# A nanobody against the chaperone modulatory protein CbpM

The starting design was a 126-residue nanobody set against a largely helical face of CbpM, a chaperone modulatory protein from Gammaproteobacteria. All structures and outcomes described here are computed predictions, and real binding may differ.

Target sequence: MDIHITLQEVCSSTGLSRETVIDIVDHGIVEPQGDRPELWRFDDQCLCIVQRARRLREDLELNWQGIALVIELLEHRDRLKTENEALLRRLQRFDSHQS

Starting nanobody: QVQLVESGGGPVEAGGSLRLSCAASGRTFGTYNMAWFRQAPGKEREFLSVLSWITGRTSIADSVKGRFTMSRDPAKITVYLQMNGLKPEDTAVYYCAASTQPRMIAGRRARYYADWGQGTQVTVSS

Predicted structure:
């Protein structure tokens, strides 16, 4: 895990207030390194997720709880897609071997 | 508010097994993650495992991987912790916790859990 950017840098990159980014972390949408806001370090994935959370709030008027649920479901869908692709590759090797 | 009742603790000899249960009741709507933690005397509460109700996935702490397994009852909001190969250092109070937080990555941290059981004592004798 690369620790790259501070809370101030997240605010600058996303246009979100400090309070809003703290709310996002408090709802567990992202989990930066560090024990408190002044020490937080966000990697590129965290920043991407914060930007997605902002877009979801603006576009769908979801509260932070709803945004957290959407993000969790999207990540789960991505994991299932990856697992499905891996299983298909195994089946293709198995079918080739038997035919 | 969710009420959590742990059971299945007790004394066990080293090398033995126990299965802990945690039943959720009350306002269980919106419970997304349920987890097991433990706390040995004089130590901080330690994450053991979490199960997501929306995905069915589990995550187990490295310290107990291979020995402990978390599962659920598909018919009700009840989770289990199967503990095998128990050692004296596993002696602790084991807590069940529930969260309305849907993010599984947050479910590894105690701070995201609002509802906790009273705990069940597990004592492993050498």
């Amino acid at each position: 895990m690369d620790i790259h950017i501070t809370l101030q840098e997240v605010c600058s990159s996303t246009g979100l207030s400090r309070e809003t980014v703290i709310d996002i972390v408090d709802h567990g949408i992202v989990e930066p390194q560090g024990d408190r806001p002044e020490l937080w370090r966000f990697d590129d994935q965290c920043l991407c997720i914060v930007q997605r959370a902002r877009r979801l709030r603006e576009d769908l008027e979801l509260n932070w709880q709803g945004i957290a649920l959407v993000i969790e479901l999207l990540e789960h869908r991505d994991r299932l897609k990856t697992e499905n692709e891996a299983l298909l590759r195994r089946l293709q090797r198995f079918d080739s071997h038997q035919s | 508010q969710v009420q959590l009742v742990e059971s299945g603790g007790g004394p066990v000899e080293a090398g033995g097994s126990l299965r802990l249960s945690c039943a959720a009741s009350g306002r269980t709507f919106g419970t997304y993650n349920m987890a097991w933690f433990r706390q040995a005397p004089g130590k901080e509460r330690e994450f053991l495992s979490v199960l997501s109700w929306i995905t069915g996935r589990t995550s187990i702490a490295d310290s107990v991987k291979g020995r402990f397994t978390m599962s659920r009852d598909p018919a009700k909001i009840t989770v289990y912790l199967q503990m095998n190969g128990l050692k004296p250092e596993d002696t602790a109070v084991y807590y069940c916790a529930a969260s309305t937080q849907p993010r599984m990555i947050a479910g590894r941290r105690a701070r995201y859990y609002a509802d906790w059981g009273q705990g069940t004592q597990v004592t492993v004798s050498s």

Residues are numbered sequentially along each chain, not by an antibody scheme. CDR3 supplied most of the starting interface. Its Arg103 lay between the target loop bearing Gly28 and Ile29 and the target helix bearing Ala68, Ile71, Glu72 and Glu75. The binder's Thr100, Pro102 and Met104 met that helix, while its Ala106, Arg109 and Tyr112 faced the target stretch from Val25 to Glu31. CDR2 lay farther along the helix, between target Glu72 and Glu83, and CDR1 touched target Leu69. Each variant was made from, and compared with, the best design so far, called the working design.

1. R103K and I105V, made together in CDR3, were predicted to be very harmful. The binder's Arg103 had formed salt bridges with target Glu72 and Glu75 and a hydrogen bond to the backbone of target Ile29, whereas its Ile105 only grazed target Gly28. The variant could not be placed reliably. Lysine keeps the charge but lacks arginine's flat, hydrogen-bonding guanidinium group, a plausible cause, although the two changes were not separated.

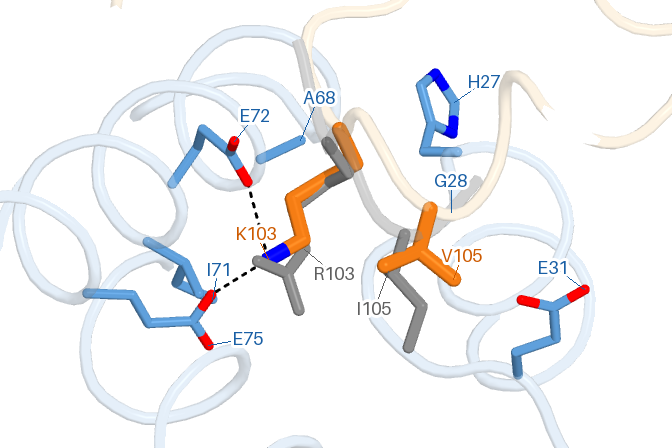
R103K and I105V near target Gly28, Glu72 and Glu75, with old side chains in gray, new ones in orange and target residues in blue. Only one of the repeated predictions is pictured each time, with dashes for its possible hydrogen bonds; the text goes by what most predictions agree on, which may be fewer bonds.

2. Y32S, in CDR1, was predicted to be harmless. The tyrosine had rested against target Leu69, and the small serine made no lasting contact, which suggests that the ring contributed little. With nothing gained, the working design kept its tyrosine.

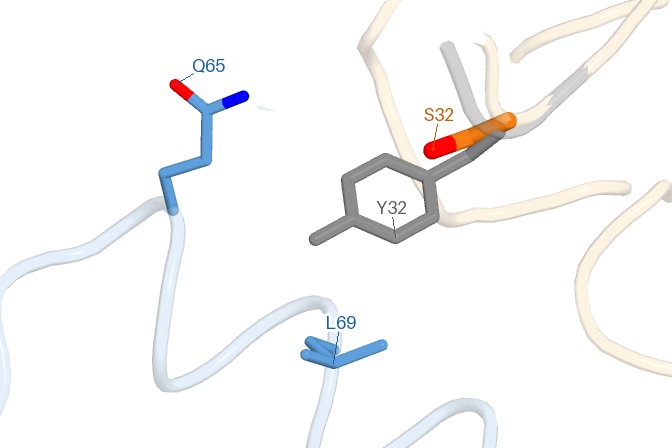
Y32S beside target Gln65 and Leu69.

3. With R103V and I105Q in CDR3, the modelled interface deteriorated sharply. No dependable binding arrangement emerged. A short, nonpolar valine cannot replace arginine's salt bridges to the target helix, and this probably mattered more than replacing the lightly engaged isoleucine, though the glutamine may have contributed.

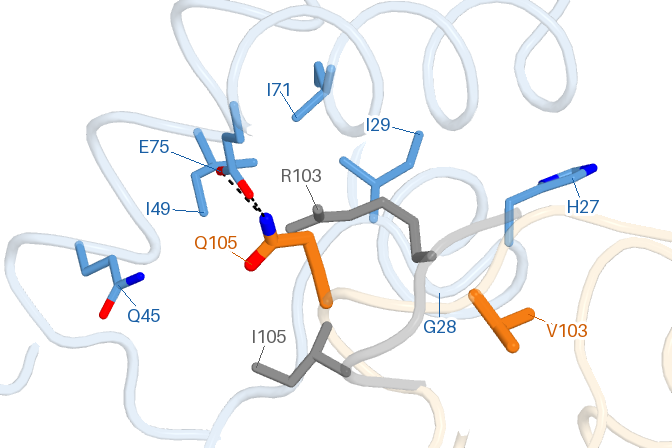
R103V and I105Q with target Gly28, Ile29, Ile71 and Glu75.

4. The variant carrying R103L alone was predicted to bind much more weakly. Arginine had lain against target Gly28, Ile29, Ala68 and Ile71, a nonpolar surface that might seem to suit leucine, yet the variant found no well-defined position. Hydrophobic bulk apparently could not make up for the lost salt bridges and backbone hydrogen bond.

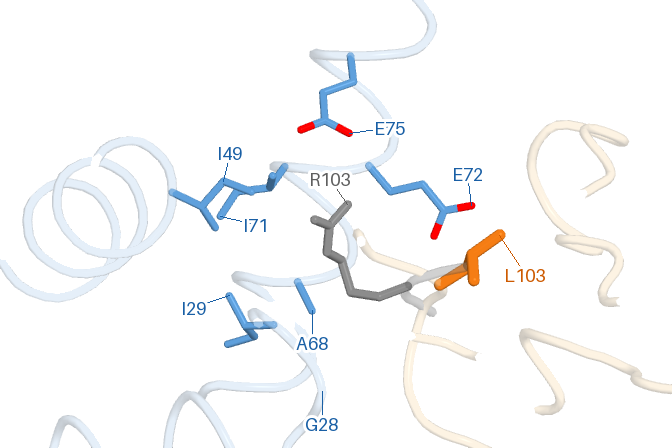
R103L among target Ile29, Ala68, Ile71, Glu72 and Glu75.

5. P102A, in CDR3, left the modelled interaction about as strong as before and was not kept. Proline had touched target Ala68 and Leu69, and alanine retained only Leu69. The binder's Thr100 lost its backbone hydrogen bond to target Gln65, while its Ile105 gained contact with target Glu31, so small losses and gains may have cancelled.

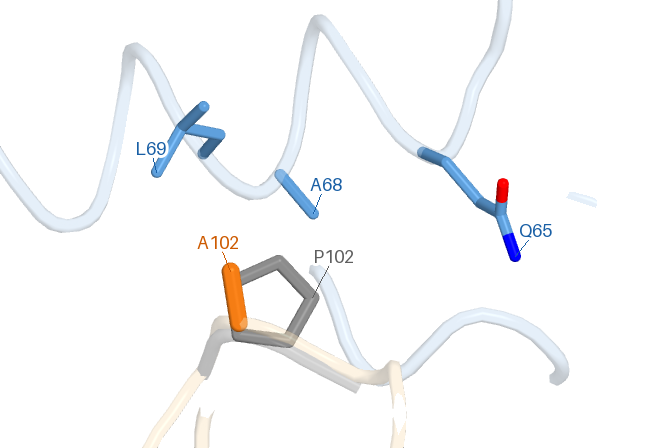
P102A facing target Gln65, Ala68 and Leu69.

6. Combining I54Y in CDR2 with T100F in CDR3 made the modelled interaction weaker. Isoleucine had nestled against target Glu72 and Leu73, but the larger tyrosine held no consistent contact. Phenylalanine preserved the hydrogen bond to target Gln65, which comes from the binder's backbone. The binder's Arg103 also stopped packing against target Glu72. The lost packing offers an explanation, but neither change can be blamed alone.

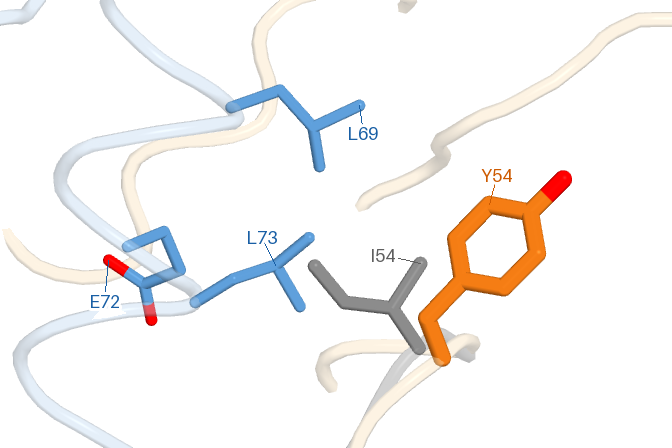
I54Y next to target Leu69, Glu72 and Leu73.

7. R57N, in CDR2, was predicted to be harmless, and the working design stayed as it was. Arginine had leaned on target His76 and Arg79 and formed a salt bridge with target Glu83, at the price of sitting near the positive charge of Arg79. Asparagine instead hydrogen-bonded to His76. That bond and the relief of repulsion may have offset what was lost.

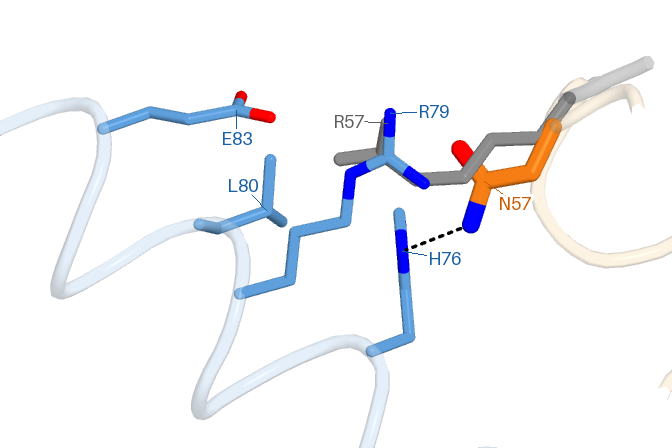
R57N alongside target His76, Arg79 and Glu83.

8. The modelled interface deteriorated with R103T in CDR3. Threonine touched target Gly28 and Ala68 and hydrogen-bonded to the Gly28 backbone, but arginine's salt bridges were gone. The binder's Ile105 settled against target Gly28, Val30 and Glu31, while its Ile54 and Arg109 lost packing on target Leu73 and Glu31, respectively. The new loop contacts may explain why the damage was smaller than with leucine.

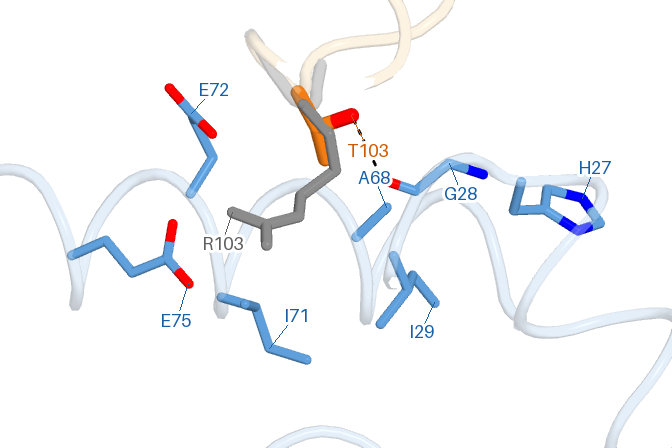
R103T with target Gly28, Ala68, Glu72 and Glu75.

9. P102D, in CDR3, was predicted to be severely harmful. Proline had covered the nonpolar target residues Ala68 and Leu69, and with aspartate the nanobody had no trustworthy placement. Since alanine had been tolerated here, the cost of burying a negative charge is a likelier cause than loss of the proline ring.

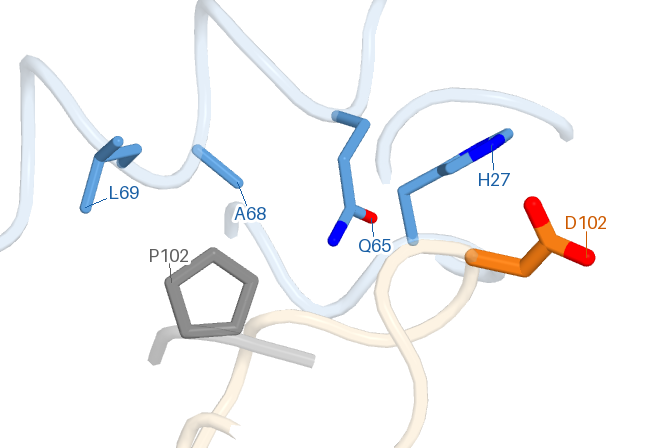
P102D overlaid on the working design's pose, near target Gln65, Ala68 and Leu69.

10. Q101S, in CDR3, made little difference to predicted binding and was not carried forward. Glutamine had only brushed target His27, Gly28 and Gln65, whereas serine hydrogen-bonded to the His27 backbone. The binder's Arg103 added a hydrogen bond to the backbone of target Gly28, and its Met104 came against target Glu72. These extra contacts brought no clear benefit.

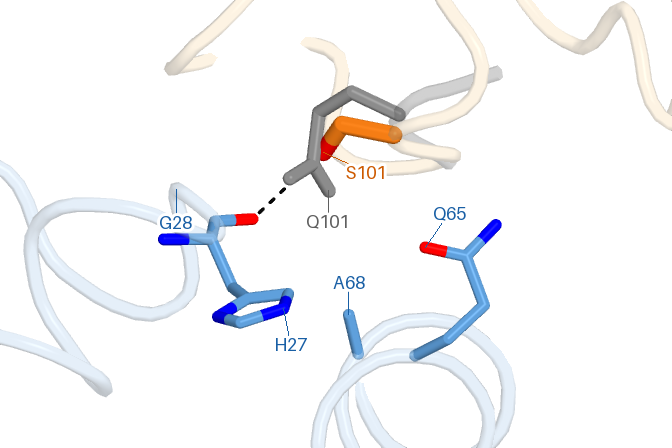
Q101S near target His27, Gly28 and Gln65.

11. After R109K in CDR3, the modelled interaction was essentially unchanged in strength, so arginine stayed. Lysine still lay against target Glu31 but did not reproduce the salt bridge, and the binder's Arg103 lost its packing on target Glu72. The charge pairing with Glu31 therefore seemed dispensable.

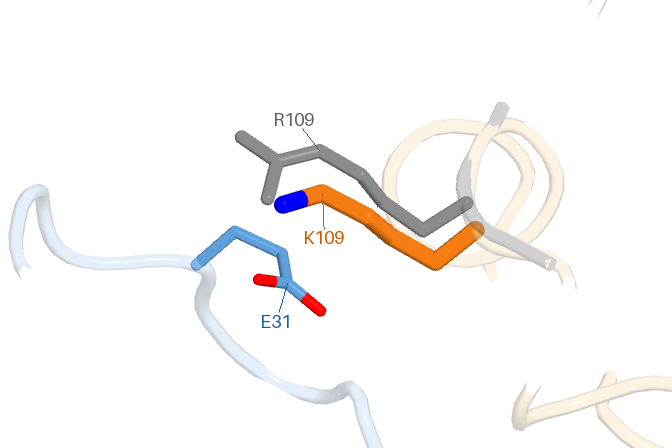
R109K opposite target Glu31.

12. R111K, also in CDR3, was predicted to be harmless but was not adopted. Arginine had made only glancing contact with target Val25 and Glu31, and lysine made none that persisted, while the binder's Ile105 picked up contact with target Glu31. A side chain so marginal to the interface probably had little to lose.

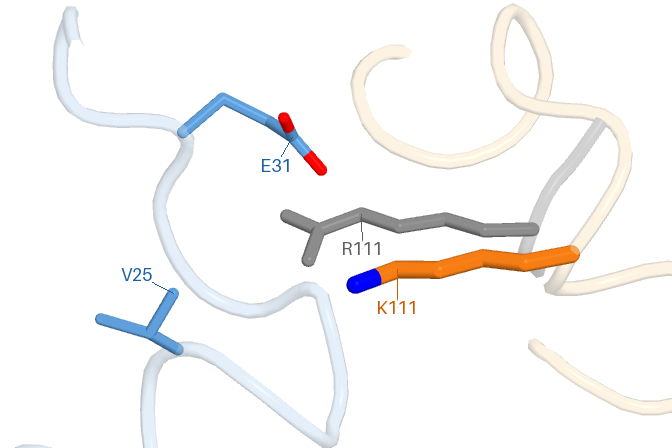
R111K with target Val25 and Glu31.

13. With P102T in CDR3, the nanobody was predicted to bind more weakly. Threonine kept proline's contact with target Leu69 and hydrogen-bonded to its backbone, but gave up target Ala68. The binder's Thr100 lost its bond to target Gln65, and its Ile54 left target Leu73. Alanine had shed the Ala68 and Gln65 contacts without penalty, so threonine's branched, polar side chain may simply fit this nonpolar patch less well.

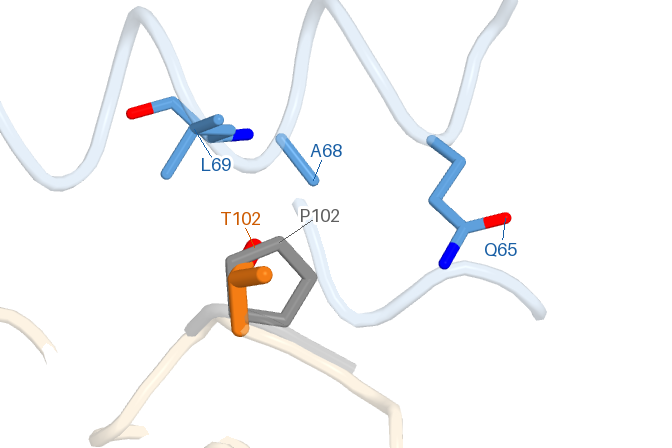
P102T against target Gln65, Ala68 and Leu69.

14. With T55S in CDR2, the nanobody was predicted to bind more tightly, and this became the working design. Serine, a methyl group smaller, touched target His76 as threonine had. Elsewhere, the binder's Tyr112 gained contact with target His27 and a hydrogen bond to the backbone of target Asp26, and its Ile105 met target Glu31. The binder's Ile54, Arg57 and Arg103 lost packing on target Leu73, His76 and Ile71, respectively. The smaller side chain may have let the nanobody settle toward the target loop.

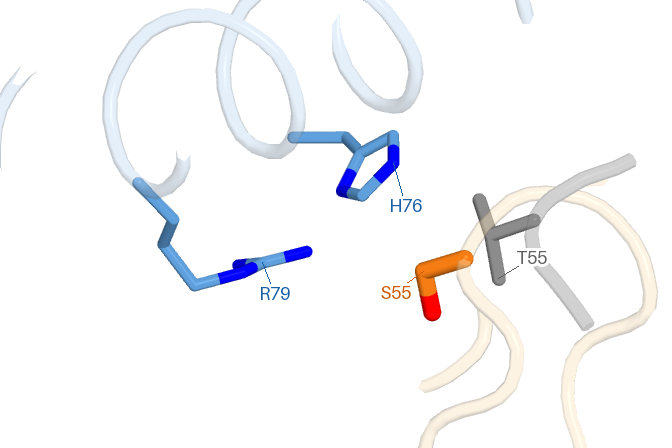
T55S beside target His76 and Arg79.

15. M104L and I105V, together in CDR3, improved the modelled interface, and both joined T55S in the working design. Leucine kept the main-chain hydrogen bond that methionine had made to target Glu72. Valine only skimmed target Gly28, Ile29 and Glu31, where isoleucine had pressed on Glu31. The binder's Arg103 regained packing on target Ile71 and lost it on target Glu72, while retaining its salt bridges. Its neighbours may have helped seat it, but their separate contributions are unknown.

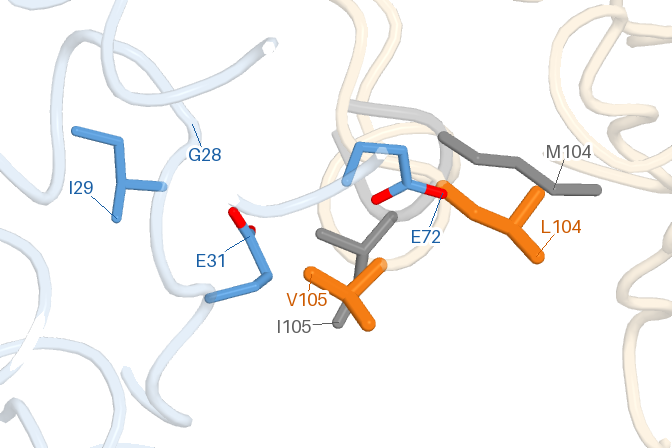
M104L and I105V with target Gly28, Ile29, Glu31 and Glu72.

16. R103Y, in CDR3, made the modelled interaction far weaker. In the working design, arginine still linked the backbone of target Ile29 to target Glu72 and Glu75, and with tyrosine no convincing complex formed. Tyrosine can donate a hydrogen bond, but its rigid, uncharged ring presumably could not provide that link.

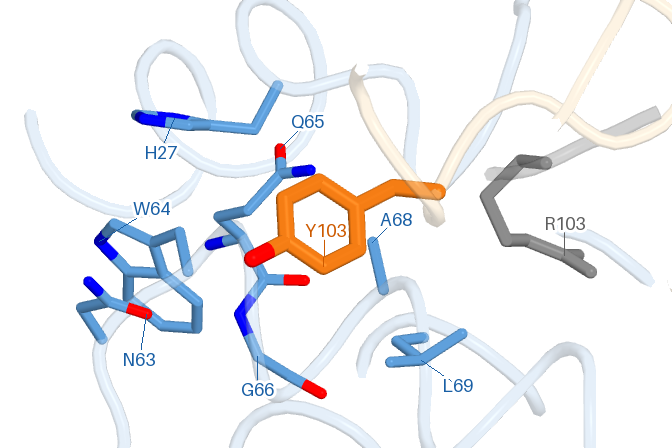
R103Y overlaid on the working design's pose, with target His27, Trp64, Gln65, Ala68 and Leu69.

17. R57G in CDR2, paired with P102M in CDR3, was predicted to be highly harmful. The arginine had lain against target Arg79 and the proline against target Ala68 and Leu69, but the variant's placement was too uncertain to assign new contacts. Methionine may have been too long for proline's space, and glycine may have loosened CDR2. Either or both could be responsible.

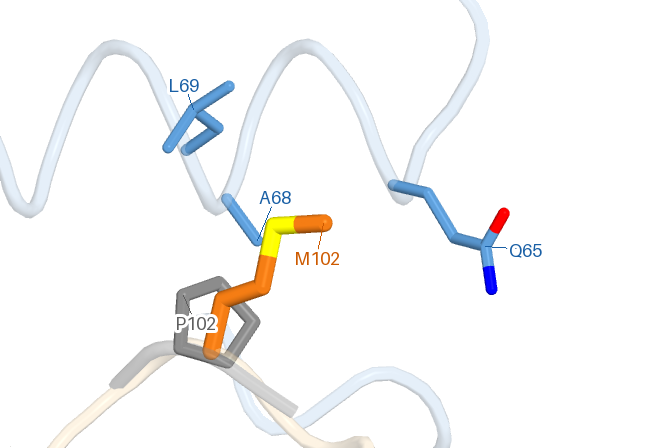
P102M near target Gln65, Ala68 and Leu69.

18. Q101S, now made in a working design carrying T55S, M104L and I105V, caused the modelled interface to deteriorate greatly. As before, serine replaced glutamine's faint contacts with target His27, Gly28 and Gln65 by a hydrogen bond to the His27 backbone. These contacts do not explain the result. A change predicted to be harmless in one sequence need not remain so once other residues differ.

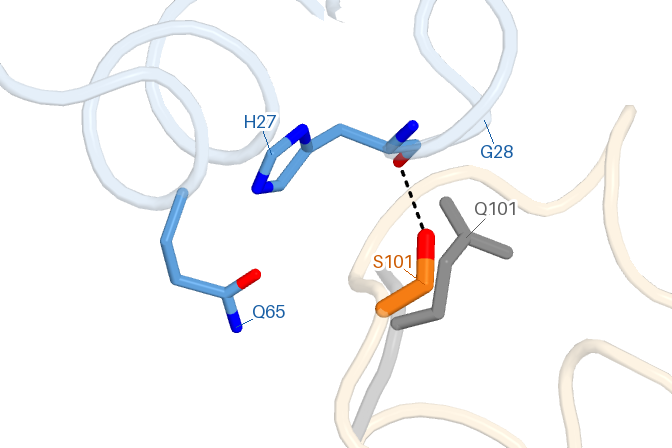
Q101S alongside target His27, Gly28 and Gln65.

19. Y112F, in CDR3, was predicted to be helpful and entered the working design. Removing the hydroxyl ended a hydrogen bond to the backbone of target Val25, but the ring now lay on target His27 as well as Asp26 and Gly28. The binder's Arg111 exchanged a salt bridge with target Asp26 for a hydrogen bond to that residue's backbone. A closer fit of the ring may have been worth more than the hydroxyl's bond.

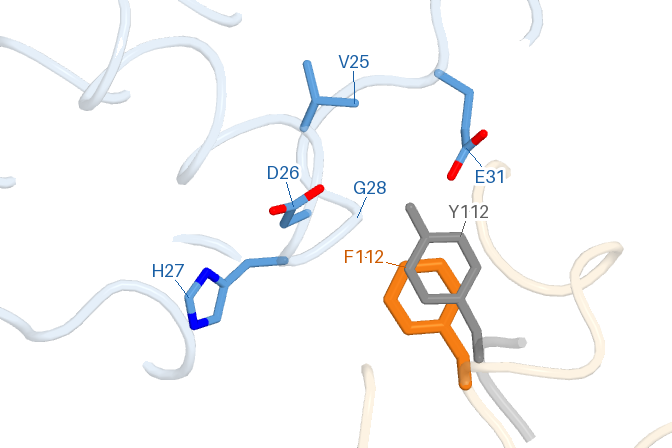
Y112F over target Val25, Asp26, His27 and Gly28.

The best design overall carried T55S, M104L, I105V and Y112F. It was predicted to bind much more tightly than the starting nanobody, and its interface was modelled with confidence.

Final nanobody: QVQLVESGGGPVEAGGSLRLSCAASGRTFGTYNMAWFRQAPGKEREFLSVLSWISGRTSIADSVKGRFTMSRDPAKITVYLQMNGLKPEDTAVYYCAASTQPRLVAGRRARFYADWGQGTQVTVSS

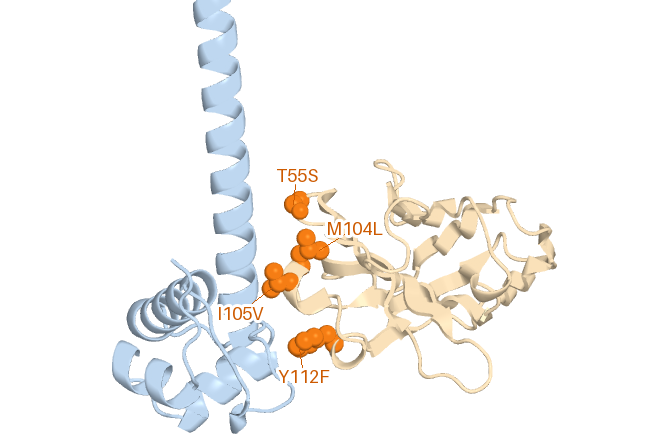
The whole final complex, with the target in pale blue, the binder in pale orange and the side chains that differ from the start as orange spheres.

Above all, the predictions favor arginine at binder position 103, where it can lie across a nonpolar surface, hydrogen-bond to the backbone of target Ile29 and pair with target Glu72 and Glu75. Every variant that replaced it fared worse, including one with lysine. At binder position 102 they favor a compact, nonpolar residue, proline or alanine, facing target Ala68 and Leu69. Aspartate and threonine are best avoided there, and methionine is suspect.

Around that core, the predictions favor conservative adjustments to the binder: serine at 55 against target His76, leucine and valine together at 104 and 105, and phenylalanine at 112 over target Asp26, His27 and Gly28. Isoleucine is the safer choice at binder position 54, although tyrosine was tried only alongside another change. The binder's Gln101 is worth keeping despite its sparse contacts. Its Tyr32, Arg57, Arg109 and Arg111 each tolerated a substitution, but that tolerance was seen in the starting design and may not carry over to the final sequence.